Designing a minibinder against ISY1

How does a small protein grip a helical surface where oily side chains lie among charged and polar ones? It must cover the isoleucines and leucines without leaving arginines, lysines and asparagines buried and short of partners. That is the problem posed by this site on the pre-mRNA-splicing factor ISY1 homolog from Bilateria.

The target sequence is: MPHSQERRPFLASECNELPKAEKWRRQIISEISKKVAQIQNAGLGEFKIRDLNDEINKLLREKGHWEVRIKELGGPDYRVRI

The starting binder, 71 residues in three helices, is: PLFREEALKKLDPLVNFLKRVLKDVDPKEFQKAVDEARERIKKANSKEEAIEALVDFLEDVNDLYQEALNQ

This is the structural model for those sequences.
């Protein structure tokens, strides 16, 4: 029985299990999708759009870190879309 | 299946929104990103793959926007 909770690690380097790293990547993709829907549902002013973009940009950077980690663990290279 | 159609329905408003707010992006490169996203959604074998195509589209457009800021 795992002692730790199911919370996503702050650093991708702390994850040494490929299936978990893939799970965390999918979680981030879901979070980005939800924030994009917020942008689409509202007639937001430029200020609020910039705030949401900053959140999305942070998630996109984290997604990239997990993709690097997945490759290190022997998983697919998600940045190659041939 | 409904997930491909649902994702395509999400893509079109997103494209129109981004055209409105990101006017400095090269329209040829923007349309290329749109076309690639649409094809990936049409070929998706799961809801997860279709959502991933939408997120990758947003990432591609963000990269194009950052390139435009550096010119």
């Amino acid at each position: 029985m795992p002692h730790s909770q199911e919370r996503r690690p702050f650093l991708a380097s702390e994850c040494n299990e490929l299936p978990k790293a893939e799970k965390w990547r999918r979680q981030i993709i879901s979070e980005i999708s939800k924030k994009v829907a917020q942008i689409q549902n509202a007639g937001l002013g430029e200020f609020k759009i910039r705030d949401l973009n900053d959140e999305i940009n942070k998630l996109l950077r984290e997604k990239g870190h997990w993709e690097v980690r997945i490759k290190e663990l022997g998983g697919p290279d998600y940045r190659v879309r041939i | 299946p409904l997930f491909r159609e649902e994702a395509l329905k999400k893509l079109d408003p997103l494209v129109n929104f981004l055209k409105r707010v990101l006017k400095d992006v090269d329209p040829k490169e923007f349309q290329k990103a749109v076309d690639e996203a649409r094809e990936r959604i049409k070929k998706a074998n799961s809801k997860e793959e279709a959502i991933e195509a939408l997120v990758d589209f947003l990432e591609d457009v963000n990269d194009l926007y950052q390139e435009a800021l550096n010119q």

Nothing here was tested at the bench: every structure and every effect on binding is a model's prediction. Each design is compared with the baseline, the best design so far.

Is L14I together with E52D predicted to improve on the starting binder? No, it is a step backward. In the baseline, the binder's L14 rests on target V36 and Q40, while its E52 forms a salt bridge with target R25 and lies against I29. The variant cannot be placed reliably on the target. Earlier branching at 14 or shorter reach at 52 could be responsible, and the two cannot be separated.

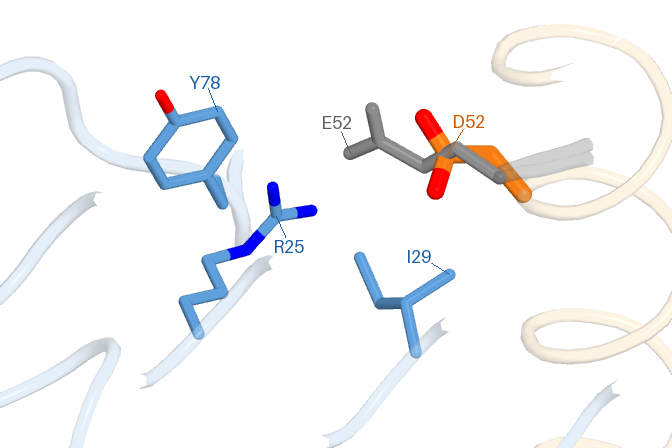
E52D beside target R25, I29 and Y78, with the old side chain gray, the new one orange and target residues blue. Dashes in these pictures mark polar contacts in a single prediction; the text counts only contacts that most of the models share.

Would you expect E52Y to help the binder engage the target? Predicted engagement seems unaffected, so the baseline stays. Tyrosine keeps the contact with target I29 but gives up the salt bridge to R25. Elsewhere, binder E48 lets go of target R26 and binder E59 pairs with target R81. The bridge to R25 appears dispensable, at least with these adjustments.

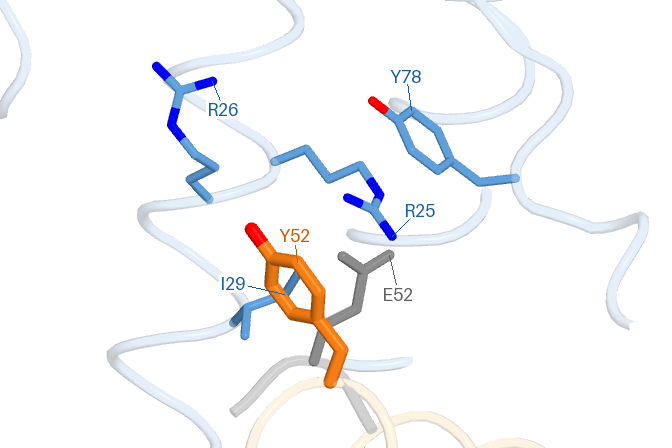
E52Y with target R25, R26, I29 and Y78.

Does V55M compromise recognition of the target? Yes, in the model it does. The binder's V55, on helix 3, nestles against target I29, I32 and K63, and with methionine no dependable binding arrangement emerges. Both side chains are hydrophobic, so the likely difficulty is fitting a longer one into that space.

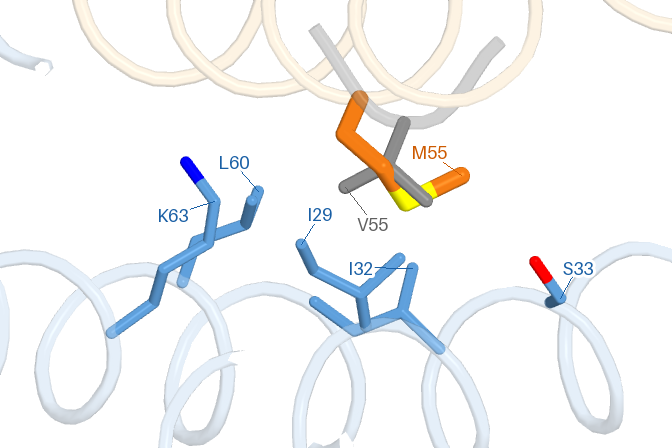
V55M with target I29, I32, S33, L60 and K63.

Does L58G damage binding? It does; predicted binding suffers. The binder's L58 leans on target I56, and the glycine variant has no convincing docked structure. Glycine removes the hydrophobic side chain and also tends to loosen helices, and either effect could matter.

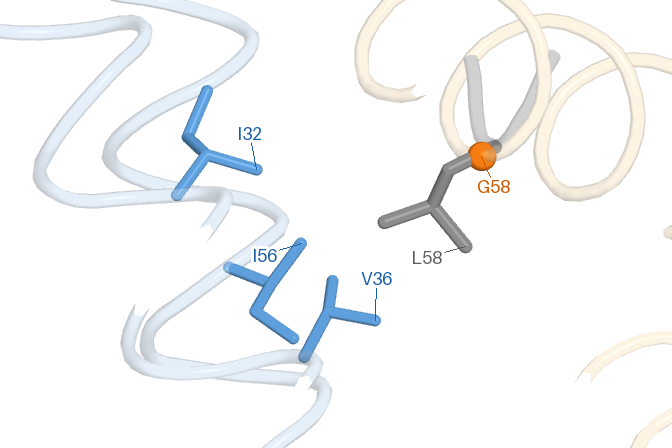
L58G, with the variant laid onto the earlier design's pose, near target I32, V36 and I56.

Which way does predicted affinity move with E39S and E48A? It stays about where it was. Binder position 39, on helix 2, has no lasting target contact with either residue. Alanine at 48 loses both the packing and the salt bridge with target R26, which suggests that this charge pair contributes little.

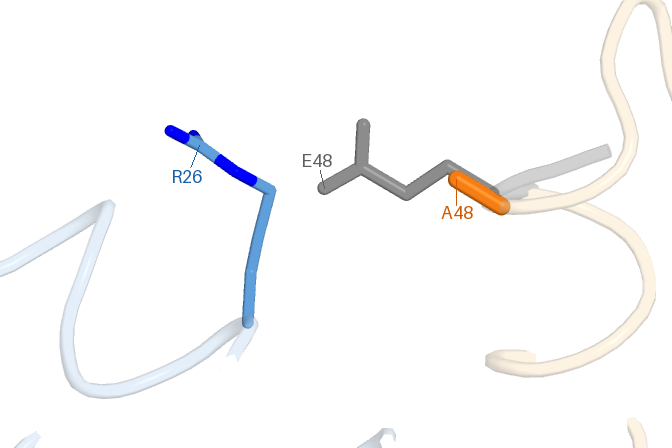
E48A with target R26.

Would you class E59Q with D63H as enhancing, reducing or neutral for affinity? The prediction is roughly neutral. At binder position 59, glutamine still lies against target L60, adds a hydrogen bond to its backbone, and swaps the salt bridge with target K63 for a hydrogen bond. Binder position 63 has no persistent contact before or after. Other contacts shift, including those of helix 1, with no net benefit.

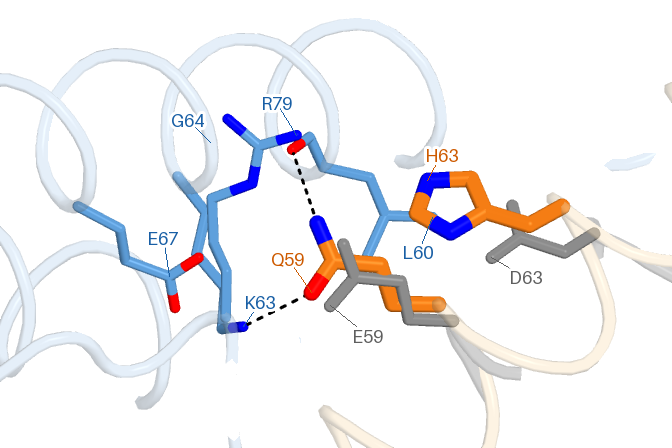
E59Q and D63H with target L60, K63, G64, E67 and R79.

Is K10S with D60V predicted to beat the baseline? No, the two designs are roughly equal. The hydrogen bond from binder position 10 to target Q40 uses the backbone, so serine keeps it. Valine at binder position 60 gives up the salt bridge to target R81, but binder R40 also ceases to sit near that like charge. A lost attraction and a relieved repulsion may offset each other.

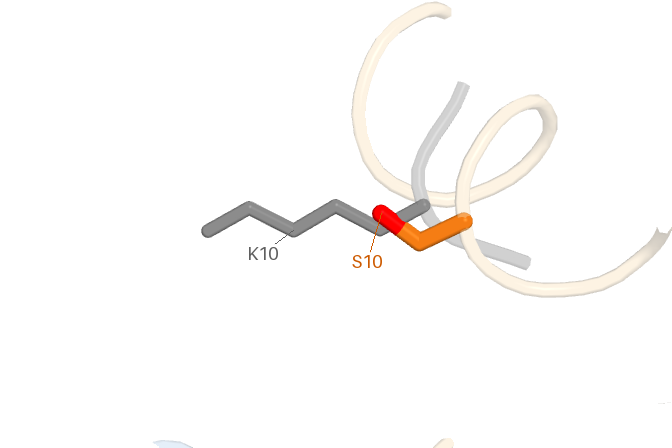
K10S, with no target residue close enough to be drawn.

Would you expect E52R to help engagement? No, it is predicted to hinder it. The binder's glutamate paired with target R25 and touched I29, whereas the arginine variant finds no trustworthy position on the target. Since neutral tyrosine is tolerated here, repulsion from R25 is a likelier cause than the missing salt bridge.

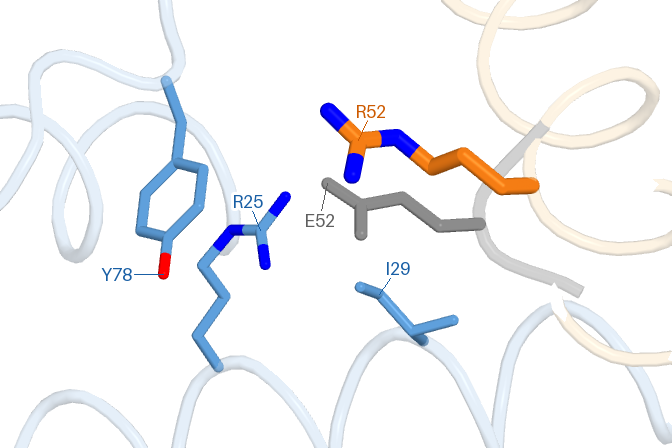
E52R with target R25, I29 and Y78.

Do K43N and N62Y together compromise recognition? No, predicted recognition improves greatly, and this design becomes the baseline. Binder position 43 makes no regular target contact in either form. On helix 3, N62 only grazed target N57, but Y62 spreads across target N53, I56, N57 and L60 and hydrogen-bonds to N53. Binder F17 also gains target L52. A broad ring with a polar tip suits such a mixed patch, making tyrosine the likelier contributor, although the replacements came together.

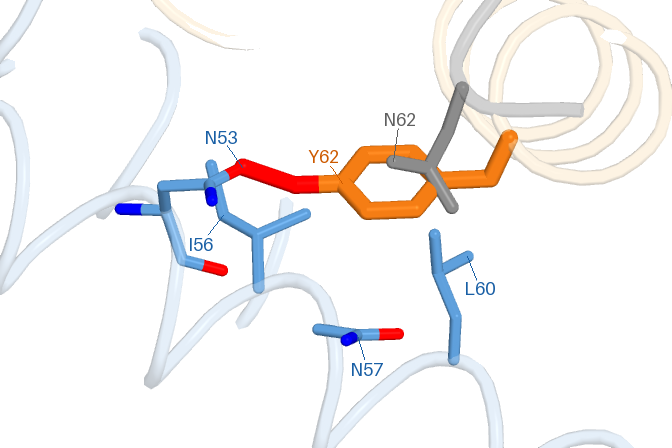
N62Y with target N53, I56, N57 and L60.

Does F17M damage binding? It does, and the predicted loss is large. From helix 1, the binder's F17 reaches target I39, I49, L52 and N53, while methionine keeps only I39. Binder R20 and V21 lose their holds on target I49 and N53 too. In this baseline, the ring seems to steady that whole stretch of helix.

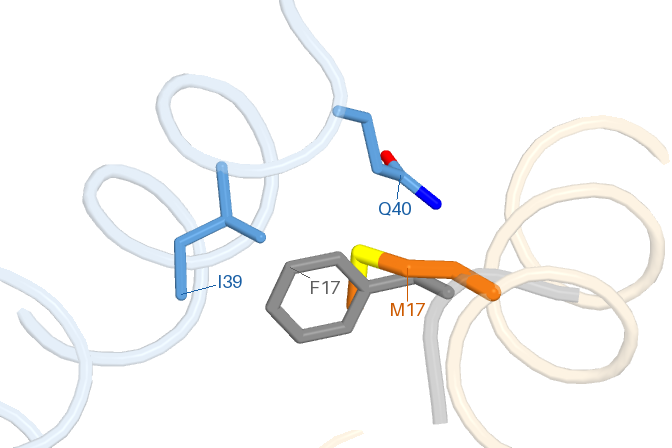
F17M, with the old binder laid onto the new pose, near target I39 and Q40.

Where does predicted affinity go with K10Y and V55Y? Sharply downward. In the baseline, binder K10 lies on target V36 and Q40, and binder V55 on target I32 and K63. The variant yields no credible complex. Crowding at 55 would agree with the methionine result, but the tyrosine at 10 may share the blame.

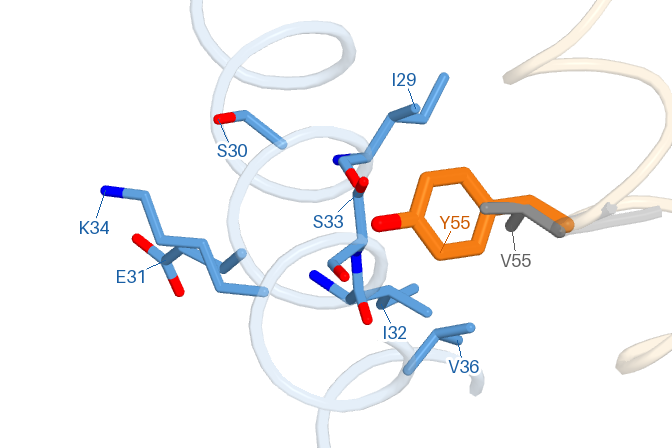
V55Y, with the variant laid onto the earlier design's pose, near target I29, S30, E31, I32, S33, K34 and V36.

Is Y62L enhancing, reducing or neutral for affinity? The model finds it strongly reducing. Leucine merely brushes target N53, I56, N57 and L60, all of which the binder's tyrosine covered, and it cannot make the hydrogen bond to N53. With K43N still present, this single replacement shows that the tyrosine matters in its own right, probably through its size and perhaps its hydroxyl.

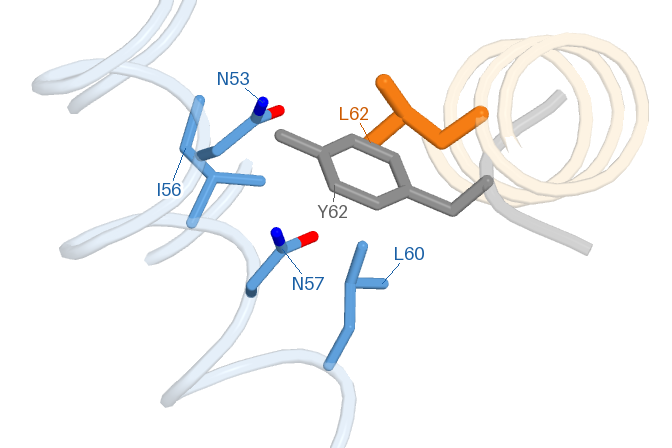
Y62L with target N53, I56, N57 and L60.

Is L22Y predicted to improve on the baseline? Yes, and it is carried forward. In the loop after helix 1, the binder's L22 hardly reached target N53, while Y22 hydrogen-bonds to both N53 and N57. Binder Y62 now bonds to target R61 instead of N53, and binder R20 gains a hydrogen bond to the backbone of target L44. The hydroxyl plausibly gives the two asparagines a partner that leucine could not supply.

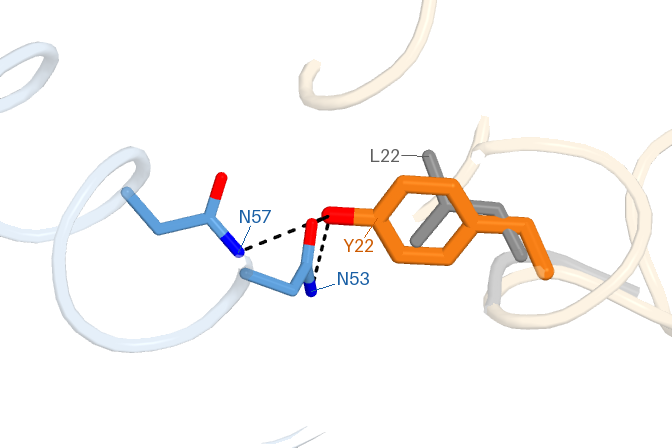
L22Y with target N53 and N57.

Would you expect F17M with L18A to help engagement? Predicted engagement is little changed, and the baseline stays. This time the binder's methionine holds target I39, I49 and N53, losing only L52, while alanine gives up a faint touch on N53. Binder R20 and V21 shed some contacts. Y22 may now secure this region enough to make the ring at 17 less necessary, though L18A could also play a part.

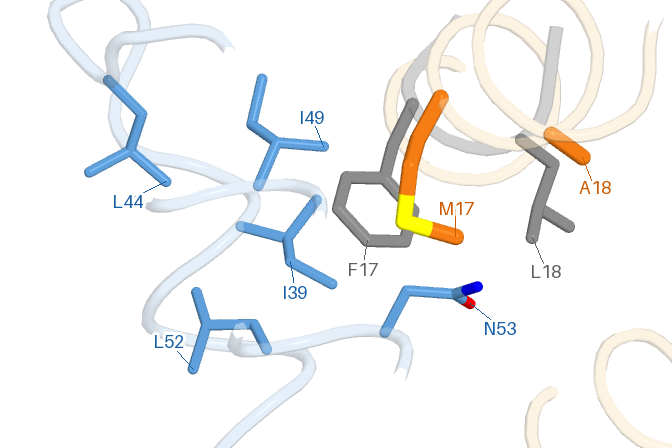
F17M and L18A with target I39, L44, I49, L52 and N53.

Does V21N compromise recognition? Yes, severely, according to the model. The binder's V21 sits against target N53, but asparagine only skims N53 and I49. Neighbouring binder R20 loses its hydrogen bond to the target L44 backbone, its salt bridge with E46 and its packing on I49. A compact nonpolar residue seems to keep the end of helix 1 seated, even against a polar partner.

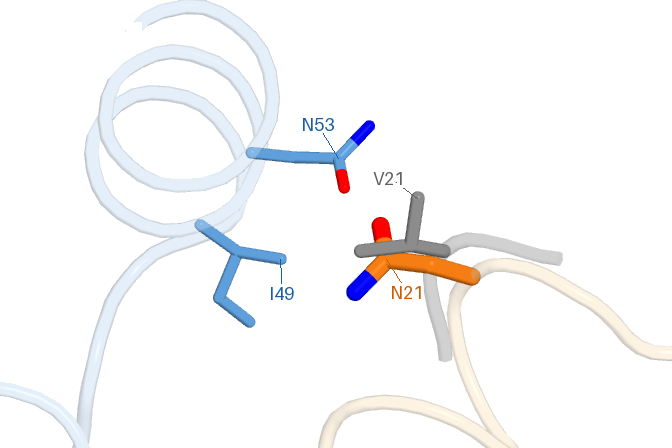
V21N with target I49 and N53.

Does Q66L damage binding? It doesn't; predicted binding is stable, and the baseline is kept. Neither glutamine nor leucine at this position on binder helix 3 stays in contact with the target, so the added hydrophobic surface presumably has nothing to cover.

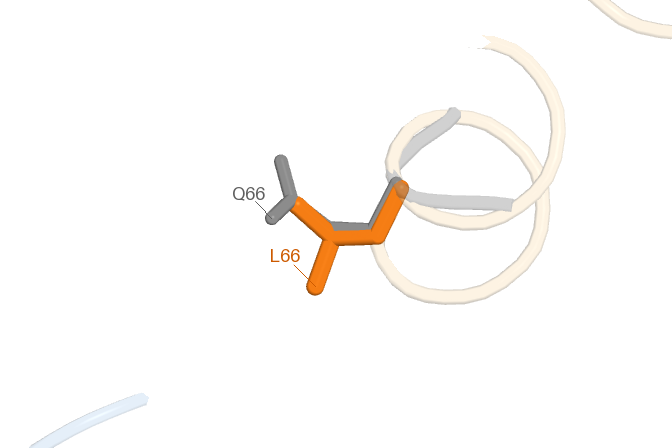
Q66L, with no target residue close enough to be drawn.

Which way does predicted affinity move with F17M and V25L? It stays put. The binder's methionine keeps target I39 and I49 but loses L52 and N53, while binder K10 and L14 pick up target V36. Loop position 25 has no sustained target contact either way. Both designs that tolerate M17 carry Y22, which supports the idea of compensation, but each also has a second replacement.

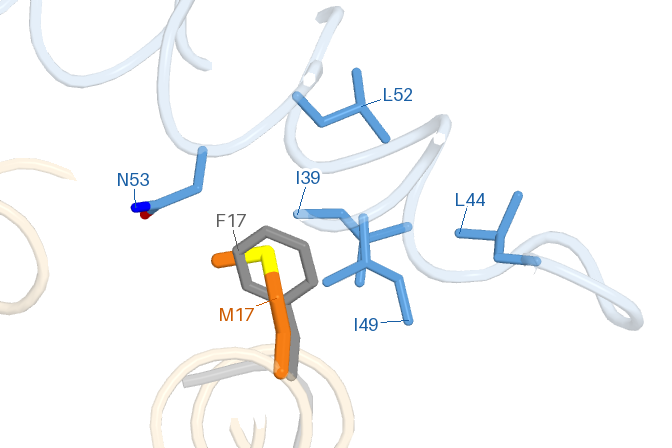
F17M with target I39, L44, I49, L52 and N53.

The best design overall carries L22Y, K43N and N62Y. It is predicted to bind far better than the starting binder, with a confidently modelled interface.

Its sequence is: PLFREEALKKLDPLVNFLKRVYKDVDPKEFQKAVDEARERIKNANSKEEAIEALVDFLEDVYDLYQEALNQ

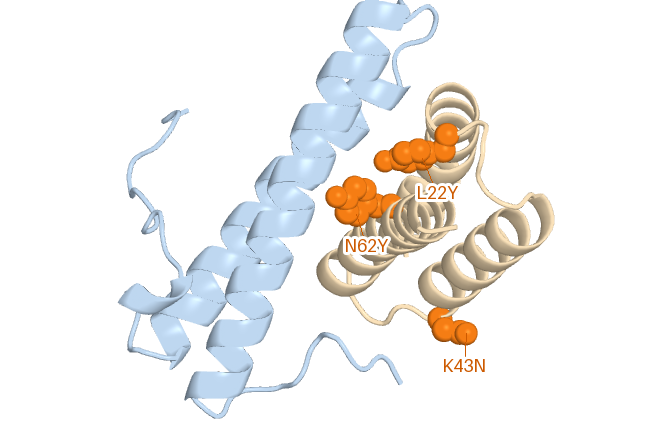
The whole final complex, with the target pale blue, the binder pale orange and side chains that differ from the start as orange spheres.

What, then, does this target want from a binder? The predictions favor tyrosines at binder positions 22 and 62, offering rings and hydroxyls to the region around target N53, N57 and R61. They favor nonpolar packing nearby, with V21 against target N53, L58 against target I56, and compact V55 against target I32 and K63. Phenylalanine is the safer choice at 17, facing target I39, I49 and L52, since methionine holds up only in designs with Y22 and another replacement.

Acidic binder residues complement target R25, K63 and R81, but the salt bridges from positions 48, 52, 59 and 60 could each be lost with little predicted cost in at least one design. The models argue against a positive charge at 52, a longer side chain at 55, glycine at 58, asparagine at 21 and leucine at either 22 or 62.